A phenylalanine on a strand of the bacterial enzyme L-dopachrome isomerase offers its ring to an antibody Fv, within a site that also takes in helices and loops. The effects described here come from computed structures and their predicted interfaces, and no experiment confirms them.

Target sequence: MPFIDSKITVKMSEEKKEAIKTELGQAVSILSKPESFLMVGFDDEYCLYMGGSKLEKGAFVAVSLFGNASSEACEKMTAEICRIYEQQLGIPQDKVYVSYTGVRDWGWNGRNL

Starting design: VH: DVQLQESGPSLVKPSQTLSLTCSVTGDSKKPINLSWIRKFPGNRLEYMGYVTYRGISDYNPSLKSRISITRDTSKNQYYLDLNSVTTEDTATYYCANIWLDYWGQGTLVTVSA VL: DIVLTQSPATLSVTPGNSVSLSCRASQSVYMFLHWYQQKSHESPRLLIKYAEELESGIPSRFRGRGRGTRFRLSINSVETEDFGMYFCQQSWEWPFTFGGGTKLEIK

Predicted starting complex, target first:
Amino acid sequence: MPFIDSKITVKMSEEKKEAIKTELGQAVSILSKPESFLMVGFDDEYCLYMGGSKLEKGAFVAVSLFGNASSEACEKMTAEICRIYEQQLGIPQDKVYVSYTGVRDWGWNGRNL
Amino acid sequence: DVQLQESGPSLVKPSQTLSLTCSVTGDSKKPINLSWIRKFPGNRLEYMGYVTYRGISDYNPSLKSRISITRDTSKNQYYLDLNSVTTEDTATYYCANIWLDYWGQGTLVTVSA
Amino acid sequence: DIVLTQSPATLSVTPGNSVSLSCRASQSVYMFLHWYQQKSHESPRLLIKYAEELESGIPSRFRGRGRGTRFRLSINSVETEDFGMYFCQQSWEWPFTFGGGTKLEIK
């Protein structure tokens, strides 16, 4: 039950959304989580400031997980997320934050897991 | 659409390295998340580890000091190396995708002096 | 590691009858439990994913149920091609693990 919510400064074409969604879907296996329950959300043309300066190319990526993933797995996933956004959108890796939240209570299909 | 085929020696001597290849064919042109599984005599299955589509590997802790899973994307081939084998490594070895939706046919490897 | 215990070890059935196979996890795996069939000289085949979801191409006589630590695979009106080994597998916690299997054989 992972949710990857990306707030991204640049505009994304539908082709780019599909491409990044596909790569994130494959990458979620790094967290030992299946793609089949993955939600991926994009909020493009998002206004971000870092260090008091507006980012031309930047992203904040929030990863919510039912349960937890190891710090080692999260580190590997961060490297992959940063690589994906650099390759696909030209976002410098030092302008990407990734956060991980382990969620104890997760609702799906009218009930909690 | 995607077919997996294991190949390699059927007999390996104790203390040697067991090396197997998984060849991927079919409609897919993209790298996959590939795993290795083995089945011991007596029907016990073990998930050995995987390599992601970007070459990031993770291994069953029981094997971590002896196992390496790698790939050659130009050949669409994936490799298992298991060092310092003993007769207890005698098993049928399978490659599959990480979520075990589809499997190769398997190859029996006997470790014997 | 999460231990999956399958019972019975062997189940004898006359074709046309129905059976139920059990898988118990040593801790909750929620719905991250999958069922595989393996016939002699064949690779495992995915039957049921995420406890209750029938894999595409699998006959509807197969049904999975359960969550948490207790799971069952039901086969309604067993056919001759159904004989073989059945394994459960969890994908909740790394390393992923398998049950010891149930052999379904002709009575």
């Amino acid at each position: 039950m992972p949710f990857i919510d990306s707030k991204i400064t640049v505009k994304m074409s539908e082709e780019k959304k599909e491409a990044i969604k596909t790569e994130l879907g494959q990458a979620v296996s790094i967290l030992s989580k299946p793609e089949s329950f993955l939600m991926v959300g994009f909020d493009d043309e998002y206004c971000l400031y870092m260090g008091g300066s507006k980012l031309e190319k930047g992203a904040f990526v929030a990863v919510s997980l039912f349960g937890n993933a190891s710090s080692e797995a999260c580190e590997k996933m961060t490297a992959e997320i940063c690589r994906i956004y650099e390759q696909q959108l030209g976002i410098p890796q030092d302008k990407v934050y990734v956060s991980y939240t382990g969620v104890r209570d997760w609702g799906w299909n009218g009930r909690n897991l | 659409d995607v077919q997996l085929q294991e190949s390699g020696p059927s007999l390996v001597k104790p203390s040697q390295t067991l090396s197997l290849t998984c060849s991927v064919t079919g409609d897919s042109k993209k790298p996959i998340n590939l795993s290795w599984i083995r089945k011991f005599p007596g029907n016990r299955l073990e998930y050995m580890g995987y390599v992601t589509y970007r070459g990031i590997s993770d291994y069953n802790p029981s094997l971590k000091s002896r196992i390496s899973i790698t790939r050659d994307t130009s050949k669409n081939q994936y490799y298992l190396d298991l060092n310092s084998v003993t007769t207890e490594d005698t098993a049928t070895y399978y490659c599959a995708n990480i979520w075990l939706d589809y499997w190769g046919q398997g190859t029996l490897v006997t470790v014997s002096a | 590691d999460i231990v999956l215990t399958q019972s019975p070890a062997t189940l004898s059935v006359t074709p046309g009858n129905s059976v139920s196979l059990s898988c118990r996890a040593s801790q909750s795996v929620y719905m991250f439990l999958h069922w595989y069939q393996q016939k002699s000289h064949e690779s495992p085949r995915l039957l049921i994913k995420y406890a209750e979801e029938l894999e595409s191409g699998i006959p509807s006589r197969f049904r999975g149920r359960g969550r948490g630590t207790r799971f069952r695979l039901s086969i309604n009106s067993v056919e001759t091609e159904d004989f073989g080994m059945y394994f459960c597998q969890q994908s909740w916690e790394w390393p992923f693990t398998f049950g010891g299997g149930t052999k379904l054989e002709i009575k």

Numbering is sequential along each chain and follows no antibody scheme. At the start, VL Tyr30 and Trp92 lie against that ring, target Phe66, while VL Met31 and Tyr50 cover target Phe37. VH Trp99, in CDR-H3, spans target Ser29 and the loop from Ser32 to Pro34. CDR-H2 reaches target Ile30 and the charged helical residues Lys76, Glu80 and Arg83. Each candidate is made from, and compared with, the best design so far, called the parent.

VH W99F is predicted to strengthen binding. Phenylalanine keeps the tryptophan's packing against target Ser32, Lys33 and Pro34 but gives up Ser29, and VL Tyr50 loses touch with target Pro34. The contacts alone do not explain the gain, though the smaller ring may fit the loop more comfortably. This candidate becomes the parent.

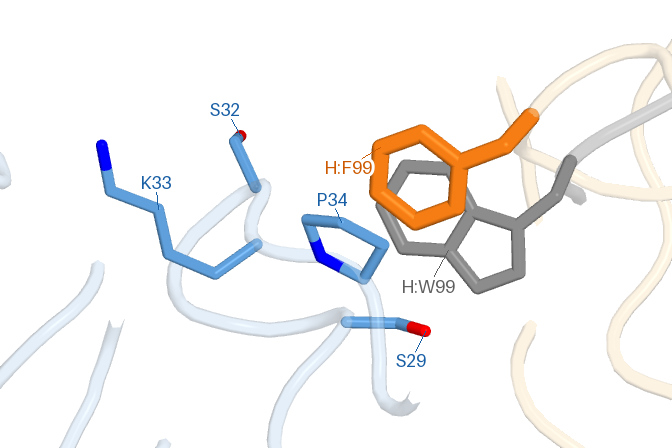
VH W99F, with the old side chain gray, the new one orange, and target Ser29, Ser32, Lys33 and Pro34 blue. Dashes in these pictures mark polar contacts in a single prediction; the description keeps to bonds found in a majority of the models.

With VH Y50E + VL F32W + VL Y50M + VL W94Q, predicted binding is much weaker. In the parent, VH Tyr50 hydrogen-bonds to the backbone of target Ser29, VL Phe32 and Tyr50 meet target Phe66 and Phe37 respectively, and VL Trp94 grazes target Ser32. The candidate cannot be placed reliably on the target, so its new contacts are unknown.

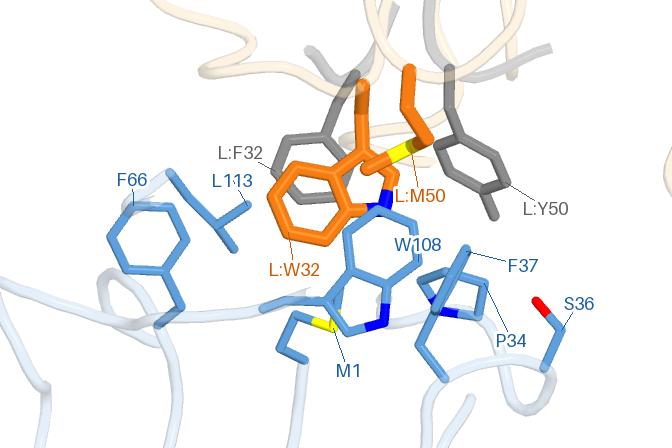
VL F32W + Y50M near target Pro34, Phe37 and Phe66.

VH R54H probably weakens predicted binding. Arginine, in CDR-H2, forms a salt bridge with target Glu80 and packs against both it and the like-charged Arg83. Histidine only brushes these residues and target Gln26. Being shorter and mostly neutral, it seems a poor substitute in the ion pair, and Arg54 stays.

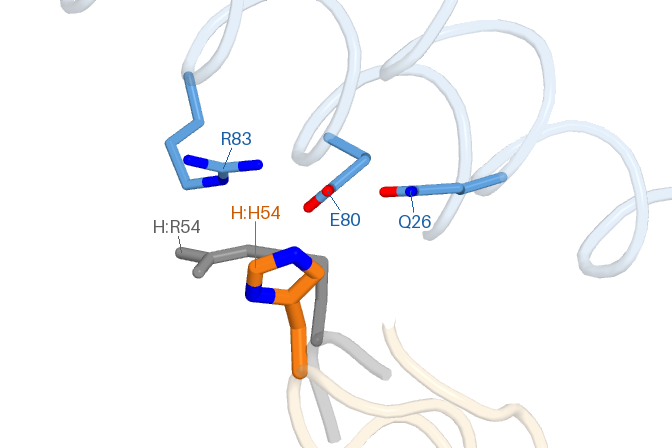
VH R54H beside target Gln26, Glu80 and Arg83.

Predicted binding is stronger with VH P31K + D58N. Position 31 hardly reaches target Gln26 as either proline or lysine. Asp58 has no steady partner, whereas Asn58 hydrogen-bonds to target Ser32. Nearby, VH Tyr50 gains packing against target Ser29, and VH Tyr53 leaves target Gln26. The new hydrogen bond is a plausible cause, but neither replacement is tested alone. Both pass into the parent.

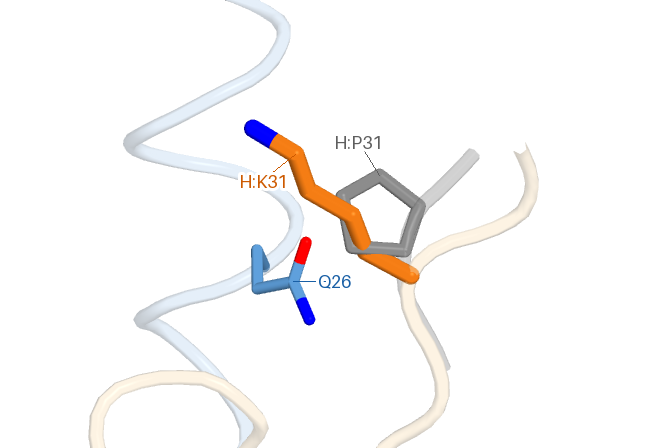
VH P31K beside target Gln26.

VH N33L + VH Y50W + VL Y30M + VL Y50T is predicted to weaken binding greatly. The parent's VH Asn33 and Tyr50 supply hydrogen bonds across target Gln26, Ser29 and Ser32, while the VL tyrosines cover target Phe66, Leu113 and Phe37. No dependable arrangement emerges for the candidate, perhaps because polar and aromatic contacts are disturbed together.

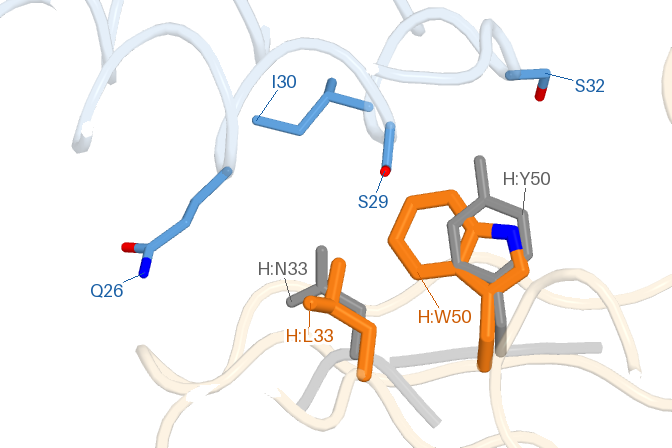
VH N33L + Y50W with target Gln26, Ser29, Ile30 and Ser32.

For VH N33Y + Y50H + R54E + F99M, predicted binding is far weaker. The replaced residues provide hydrogen bonds around target Ser29, the salt bridge to Glu80 and the ring against the Ser32 loop. Glutamate at VH 54 could repel target Glu80, but the modelled complex is too uncertain to show this.

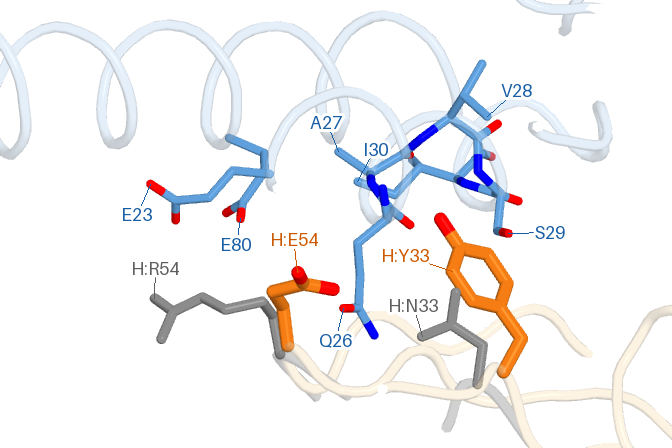
VH N33Y + R54E, laid onto the parent's pose, with target Gln26, Ser29, Ile30 and Glu80.

VH R54N + I56V + S57T + F99S weakens predicted binding sharply. Asn54 trades the salt bridge with target Glu80 for a hydrogen bond, and Val56 keeps target Ile30 and Lys76 but loses Glu80. Thr57 lacks the serine's backbone hydrogen bond to target Lys76, and Ser99 lets go of the loop. New packing by VH Thr52 against target Ser29 and Ile30 apparently cannot compensate.

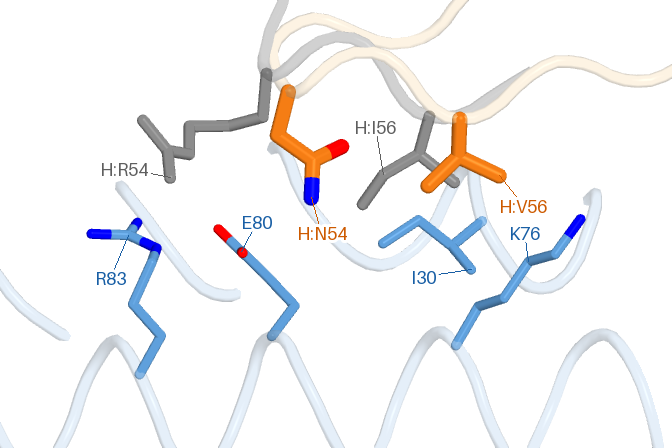
VH R54N + I56V among target Ile30, Lys76, Glu80 and Arg83.

Much weaker binding is predicted for VH F99K + VL Y30R. Lys99 finds no steady contact where phenylalanine covered the target loop. VL Arg30 keeps target Phe66, loses Leu113 and hydrogen-bonds to the backbone of Arg104. Although VH Lys64 also gains a salt bridge with target Glu72, the added polar contacts seem worth less than the lost packing.

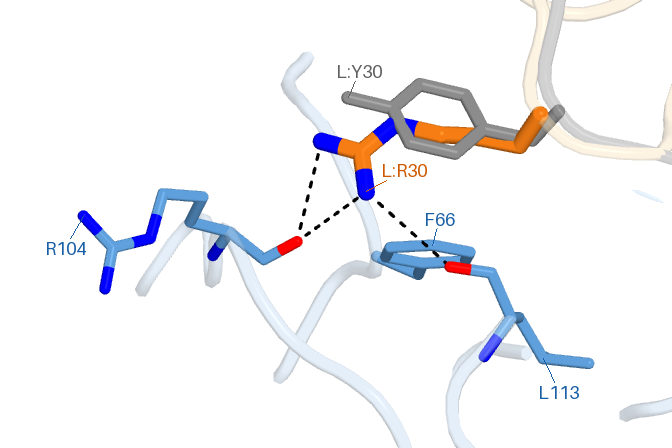
VL Y30R with target Phe66, Arg104 and Leu113.

VH R54L + VH S57K + VH F99Q + VL Y50K is predicted to weaken binding severely. In the parent, these positions engage target Glu80, Lys76, the Ser32 loop and Phe37, in that order. Two rings give way to flexible polar chains and the salt-bridging arginine goes, but without a trustworthy pose the cause stays unresolved.

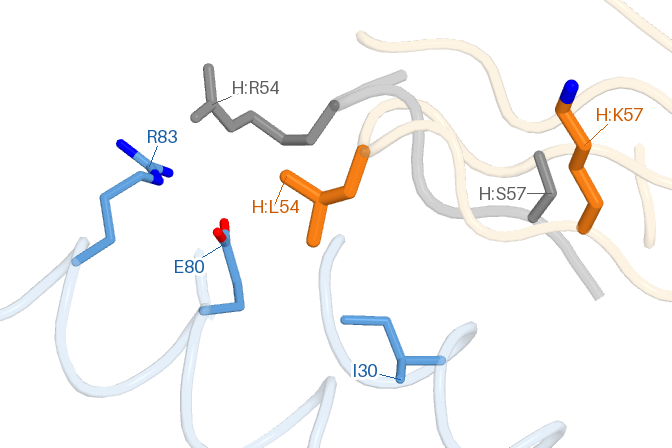
VH R54L + S57K near target Ile30, Glu80 and Arg83.

With VH R54L + VL Y30L, predicted binding is far weaker. VL Leu30 touches target Phe66 and Leu113 as tyrosine did. VH Leu54 rests against target Glu80 but cannot pair with its charge. In addition, VH Asn33 loses its hydrogen bond to target Gln26, and VH Phe99 slips off target Ser32. The missing salt bridge is a reasonable suspect, in line with the histidine result, though the lost VL ring may matter too.

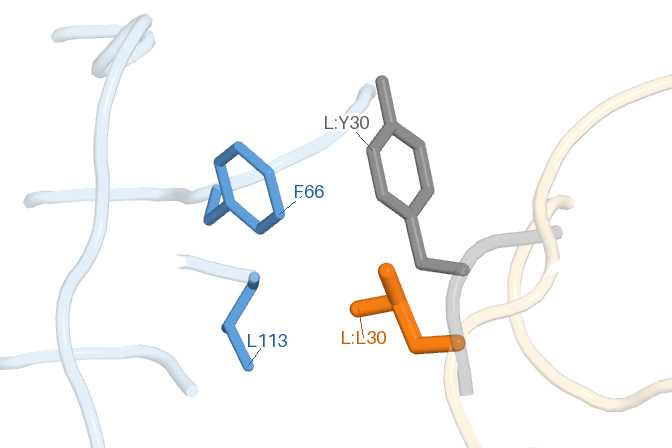
VL Y30L against target Phe66 and Leu113.

VH N33E + I56V leaves predicted binding about the same. Glu33 keeps the hydrogen bond to target Ser29 but not the one to the Gln26 backbone, and Val56 retains target Ile30 and Lys76 without Glu80. VH Thr52 gains packing against target Ser29 and Ile30, which may offset the losses. Neither replacement is adopted here.

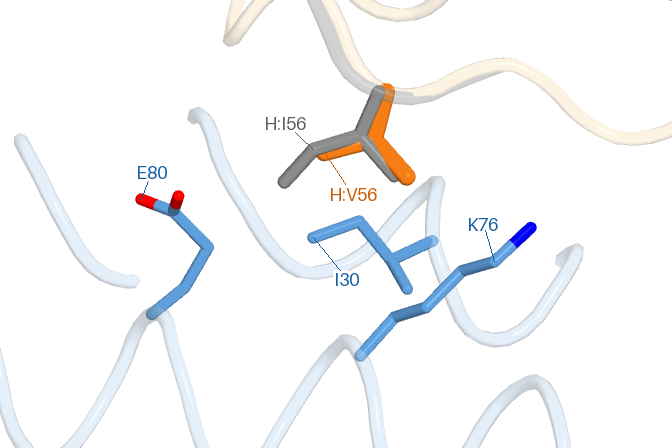
VH I56V with target Ile30, Lys76 and Glu80.

Predicted binding is much weaker for VH K31I + N33Q + N58D + F99W. Ile31 loses a faint contact with target Gln26, and Gln33 bonds only to target Ser29. Asp58 gives up the hydrogen bond to target Ser32, while Trp99 still covers the loop. These last two replacements undo changes from earlier improved candidates, which may account for part of the drop.

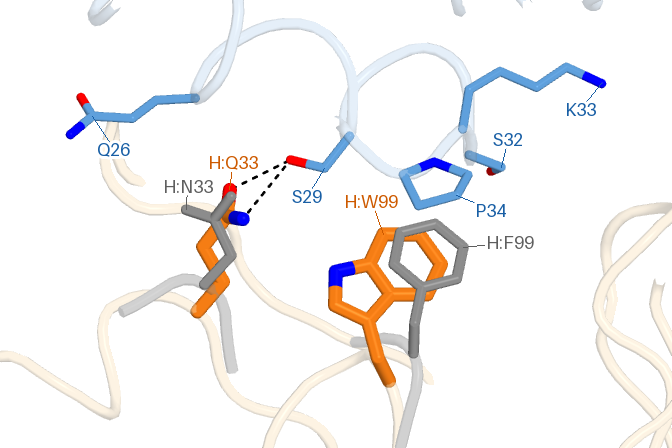
VH N33Q + F99W with target Gln26, Ser29, Ser32, Lys33 and Pro34.

VH K31N + VH I56V + VL F32W + VL Y50F is predicted to weaken binding. VL Trp32 adds target Met1 and Leu113 to its Phe66 contact, and VL Phe50 adds target Pro34 to Phe37. On VH, Asn31 no longer reaches target Gln26 and Val56 loses target Glu80. The contacts offer no clear explanation, a reminder that touching more residues need not mean fitting better.

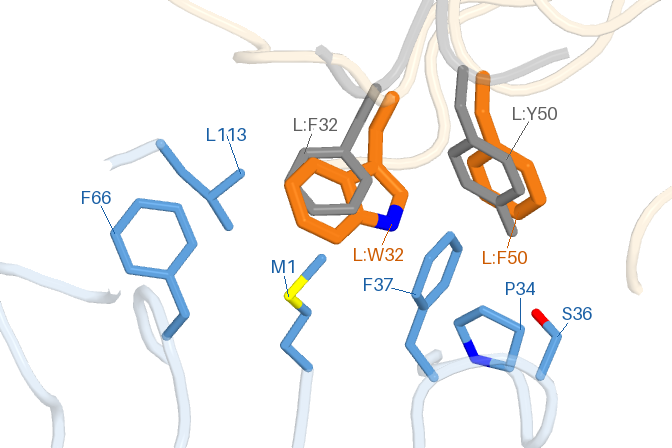
VL F32W + Y50F among target Met1, Pro34, Phe37, Phe66 and Leu113.

VL F96L makes predicted binding far weaker. Phenylalanine, in CDR-L3, lies against target Ser32, whereas leucine has no steady target contact. VH Tyr50 also loses its packing against target Ser29. Because this replacement stands alone, the loss can be assigned to it. The ring may both meet the loop and support neighbouring side chains where VH and VL join.

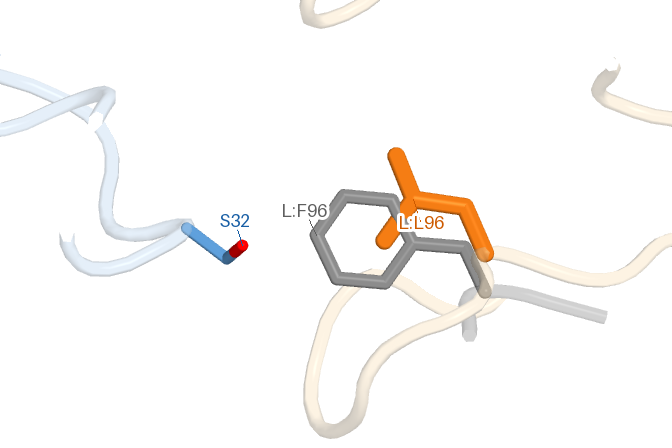
VL F96L beside target Ser32.

With VH Y50F + VH I56V + VL L54R + VL W92F, predicted binding is stronger. Lacking the hydroxyl, VH Phe50 gives up hydrogen bonds to target Ser29 and Ser32 and packs against Ser29 and Ile30. VH Asn58 gains hydrogen bonds to target Lys76 and the Ile30 backbone. VH Val56 and VL Phe92 keep their predecessors' contacts, and VL 54 still has no steady partner. A better fit of CDR-H2 around target Ile30 is plausible, though no replacement is isolated. All four enter the parent.

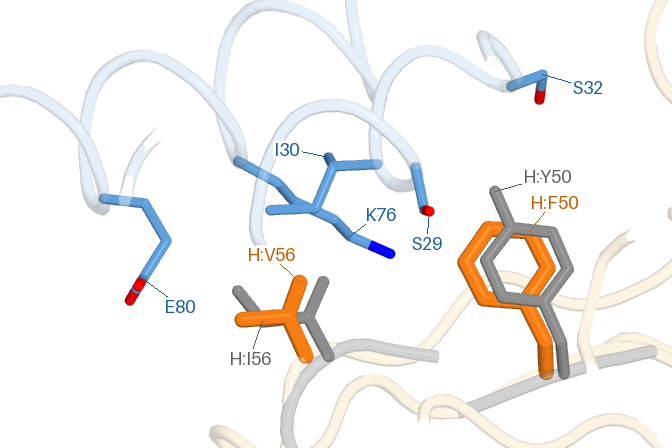
VH Y50F + I56V with target Ser29, Ile30, Ser32, Lys76 and Glu80.

VL Y50F + S91R is predicted to weaken binding greatly. Phe50 keeps target Phe37, and Arg91, like serine, only skims target Ser32. The visible loss is the contact between VH Phe99 and target Ser32. A long, charged side chain may crowd this region, but so small a change in contacts hardly explains so large an effect.

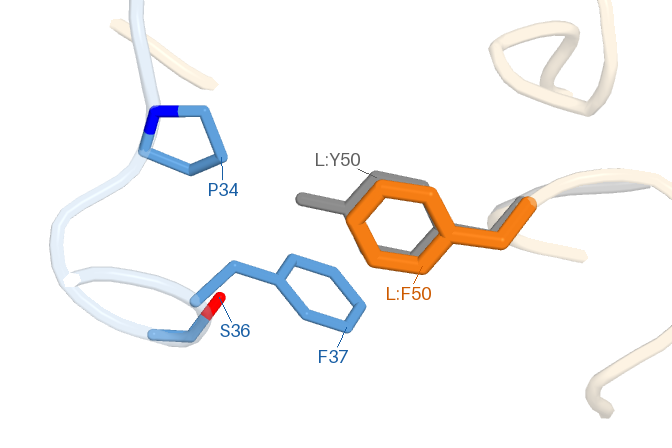
VL Y50F near target Pro34, Ser36 and Phe37.

Predicted binding is weaker with VH F99L. Where phenylalanine covers target Ser32, Lys33 and Pro34, leucine merely brushes Pro34. Hydrophobic character alone therefore seems insufficient, and the loop appears to favor the broad, flat face of a ring.

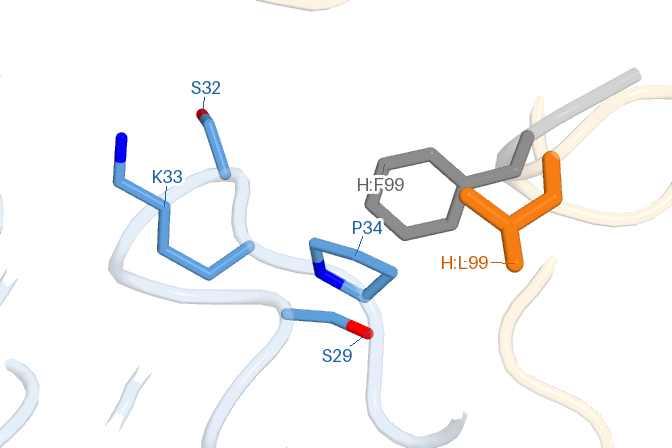
VH F99L with target Ser29, Ser32, Lys33 and Pro34.

VH F50I leaves predicted binding essentially unchanged. Isoleucine keeps target Ser29 but loses Ile30. Target Ser32 exchanges its contact with VH Phe99 for one with VL Trp94, and VL Phe32 gains target Met1. The position seems to tolerate a branched hydrophobic side chain, but the parent keeps phenylalanine.

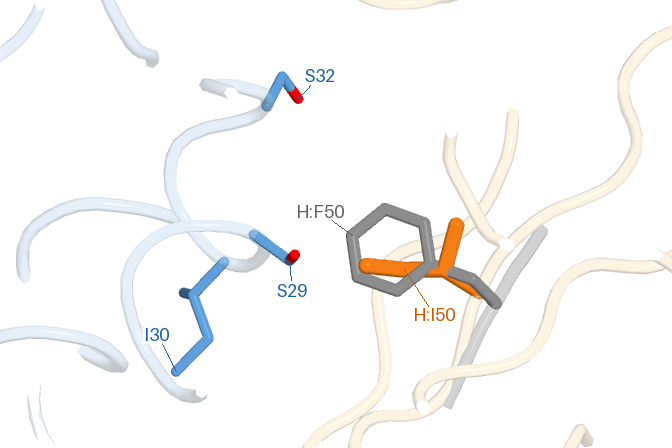
VH F50I beside target Ser29, Ile30 and Ser32.

The best design overall carries VH P31K + Y50F + I56V + D58N + W99F and VL L54R + W92F. Its predicted binding is far stronger than that of the starting design, and its interface is modelled with confidence.

Final design: VH: DVQLQESGPSLVKPSQTLSLTCSVTGDSKKKINLSWIRKFPGNRLEYMGFVTYRGVSNYNPSLKSRISITRDTSKNQYYLDLNSVTTEDTATYYCANIFLDYWGQGTLVTVSA VL: DIVLTQSPATLSVTPGNSVSLSCRASQSVYMFLHWYQQKSHESPRLLIKYAEERESGIPSRFRGRGRGTRFRLSINSVETEDFGMYFCQQSFEWPFTFGGGTKLEIK

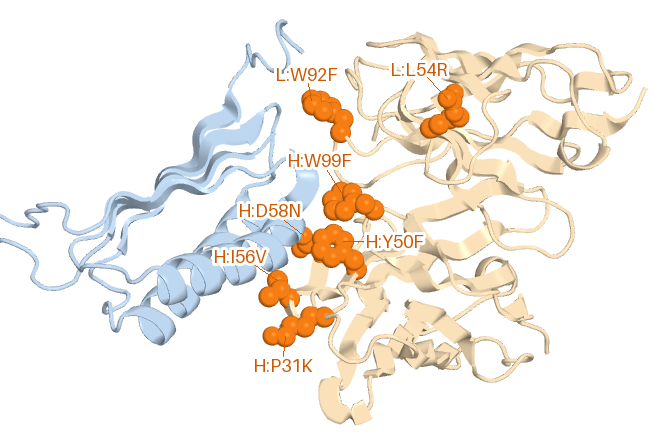
The whole final complex, with the target pale blue, the binder pale orange and the side chains that differ from the start as orange spheres.

Above all, the predictions favor aromatic rings against the target loop from Ser32 to Pro34. Single replacements give the clearest evidence: phenylalanine does better than either tryptophan or leucine at VH 99, and far better than leucine at VL 96.

Along the target's helices, they favor arginine at VH 54 to pair with target Glu80, although the only isolated test leaves some doubt. The best design also places hydrophobic side chains at VH 50 and 56 against target Ile30, and uses asparagines at VH 33 and 58 for hydrogen bonds to the target backbone. There is some latitude here, since isoleucine serves at VH 50 and glutamate at VH 33 is tolerated alongside Val56. On VL, rings at 30, 32 and 92 surround target Phe66, while Met31 and Tyr50 cover target Phe37, though none of these is tested alone.

The predictions argue against small or flexible polar residues at VH 99, giving up the positive charge at VH 54, and possibly a bulky charged residue at VL 91. They also discourage changing the chemistry of several established contacts at once. The improved candidates keep rings where rings already meet the target, and adjust their size or the polar groups around them.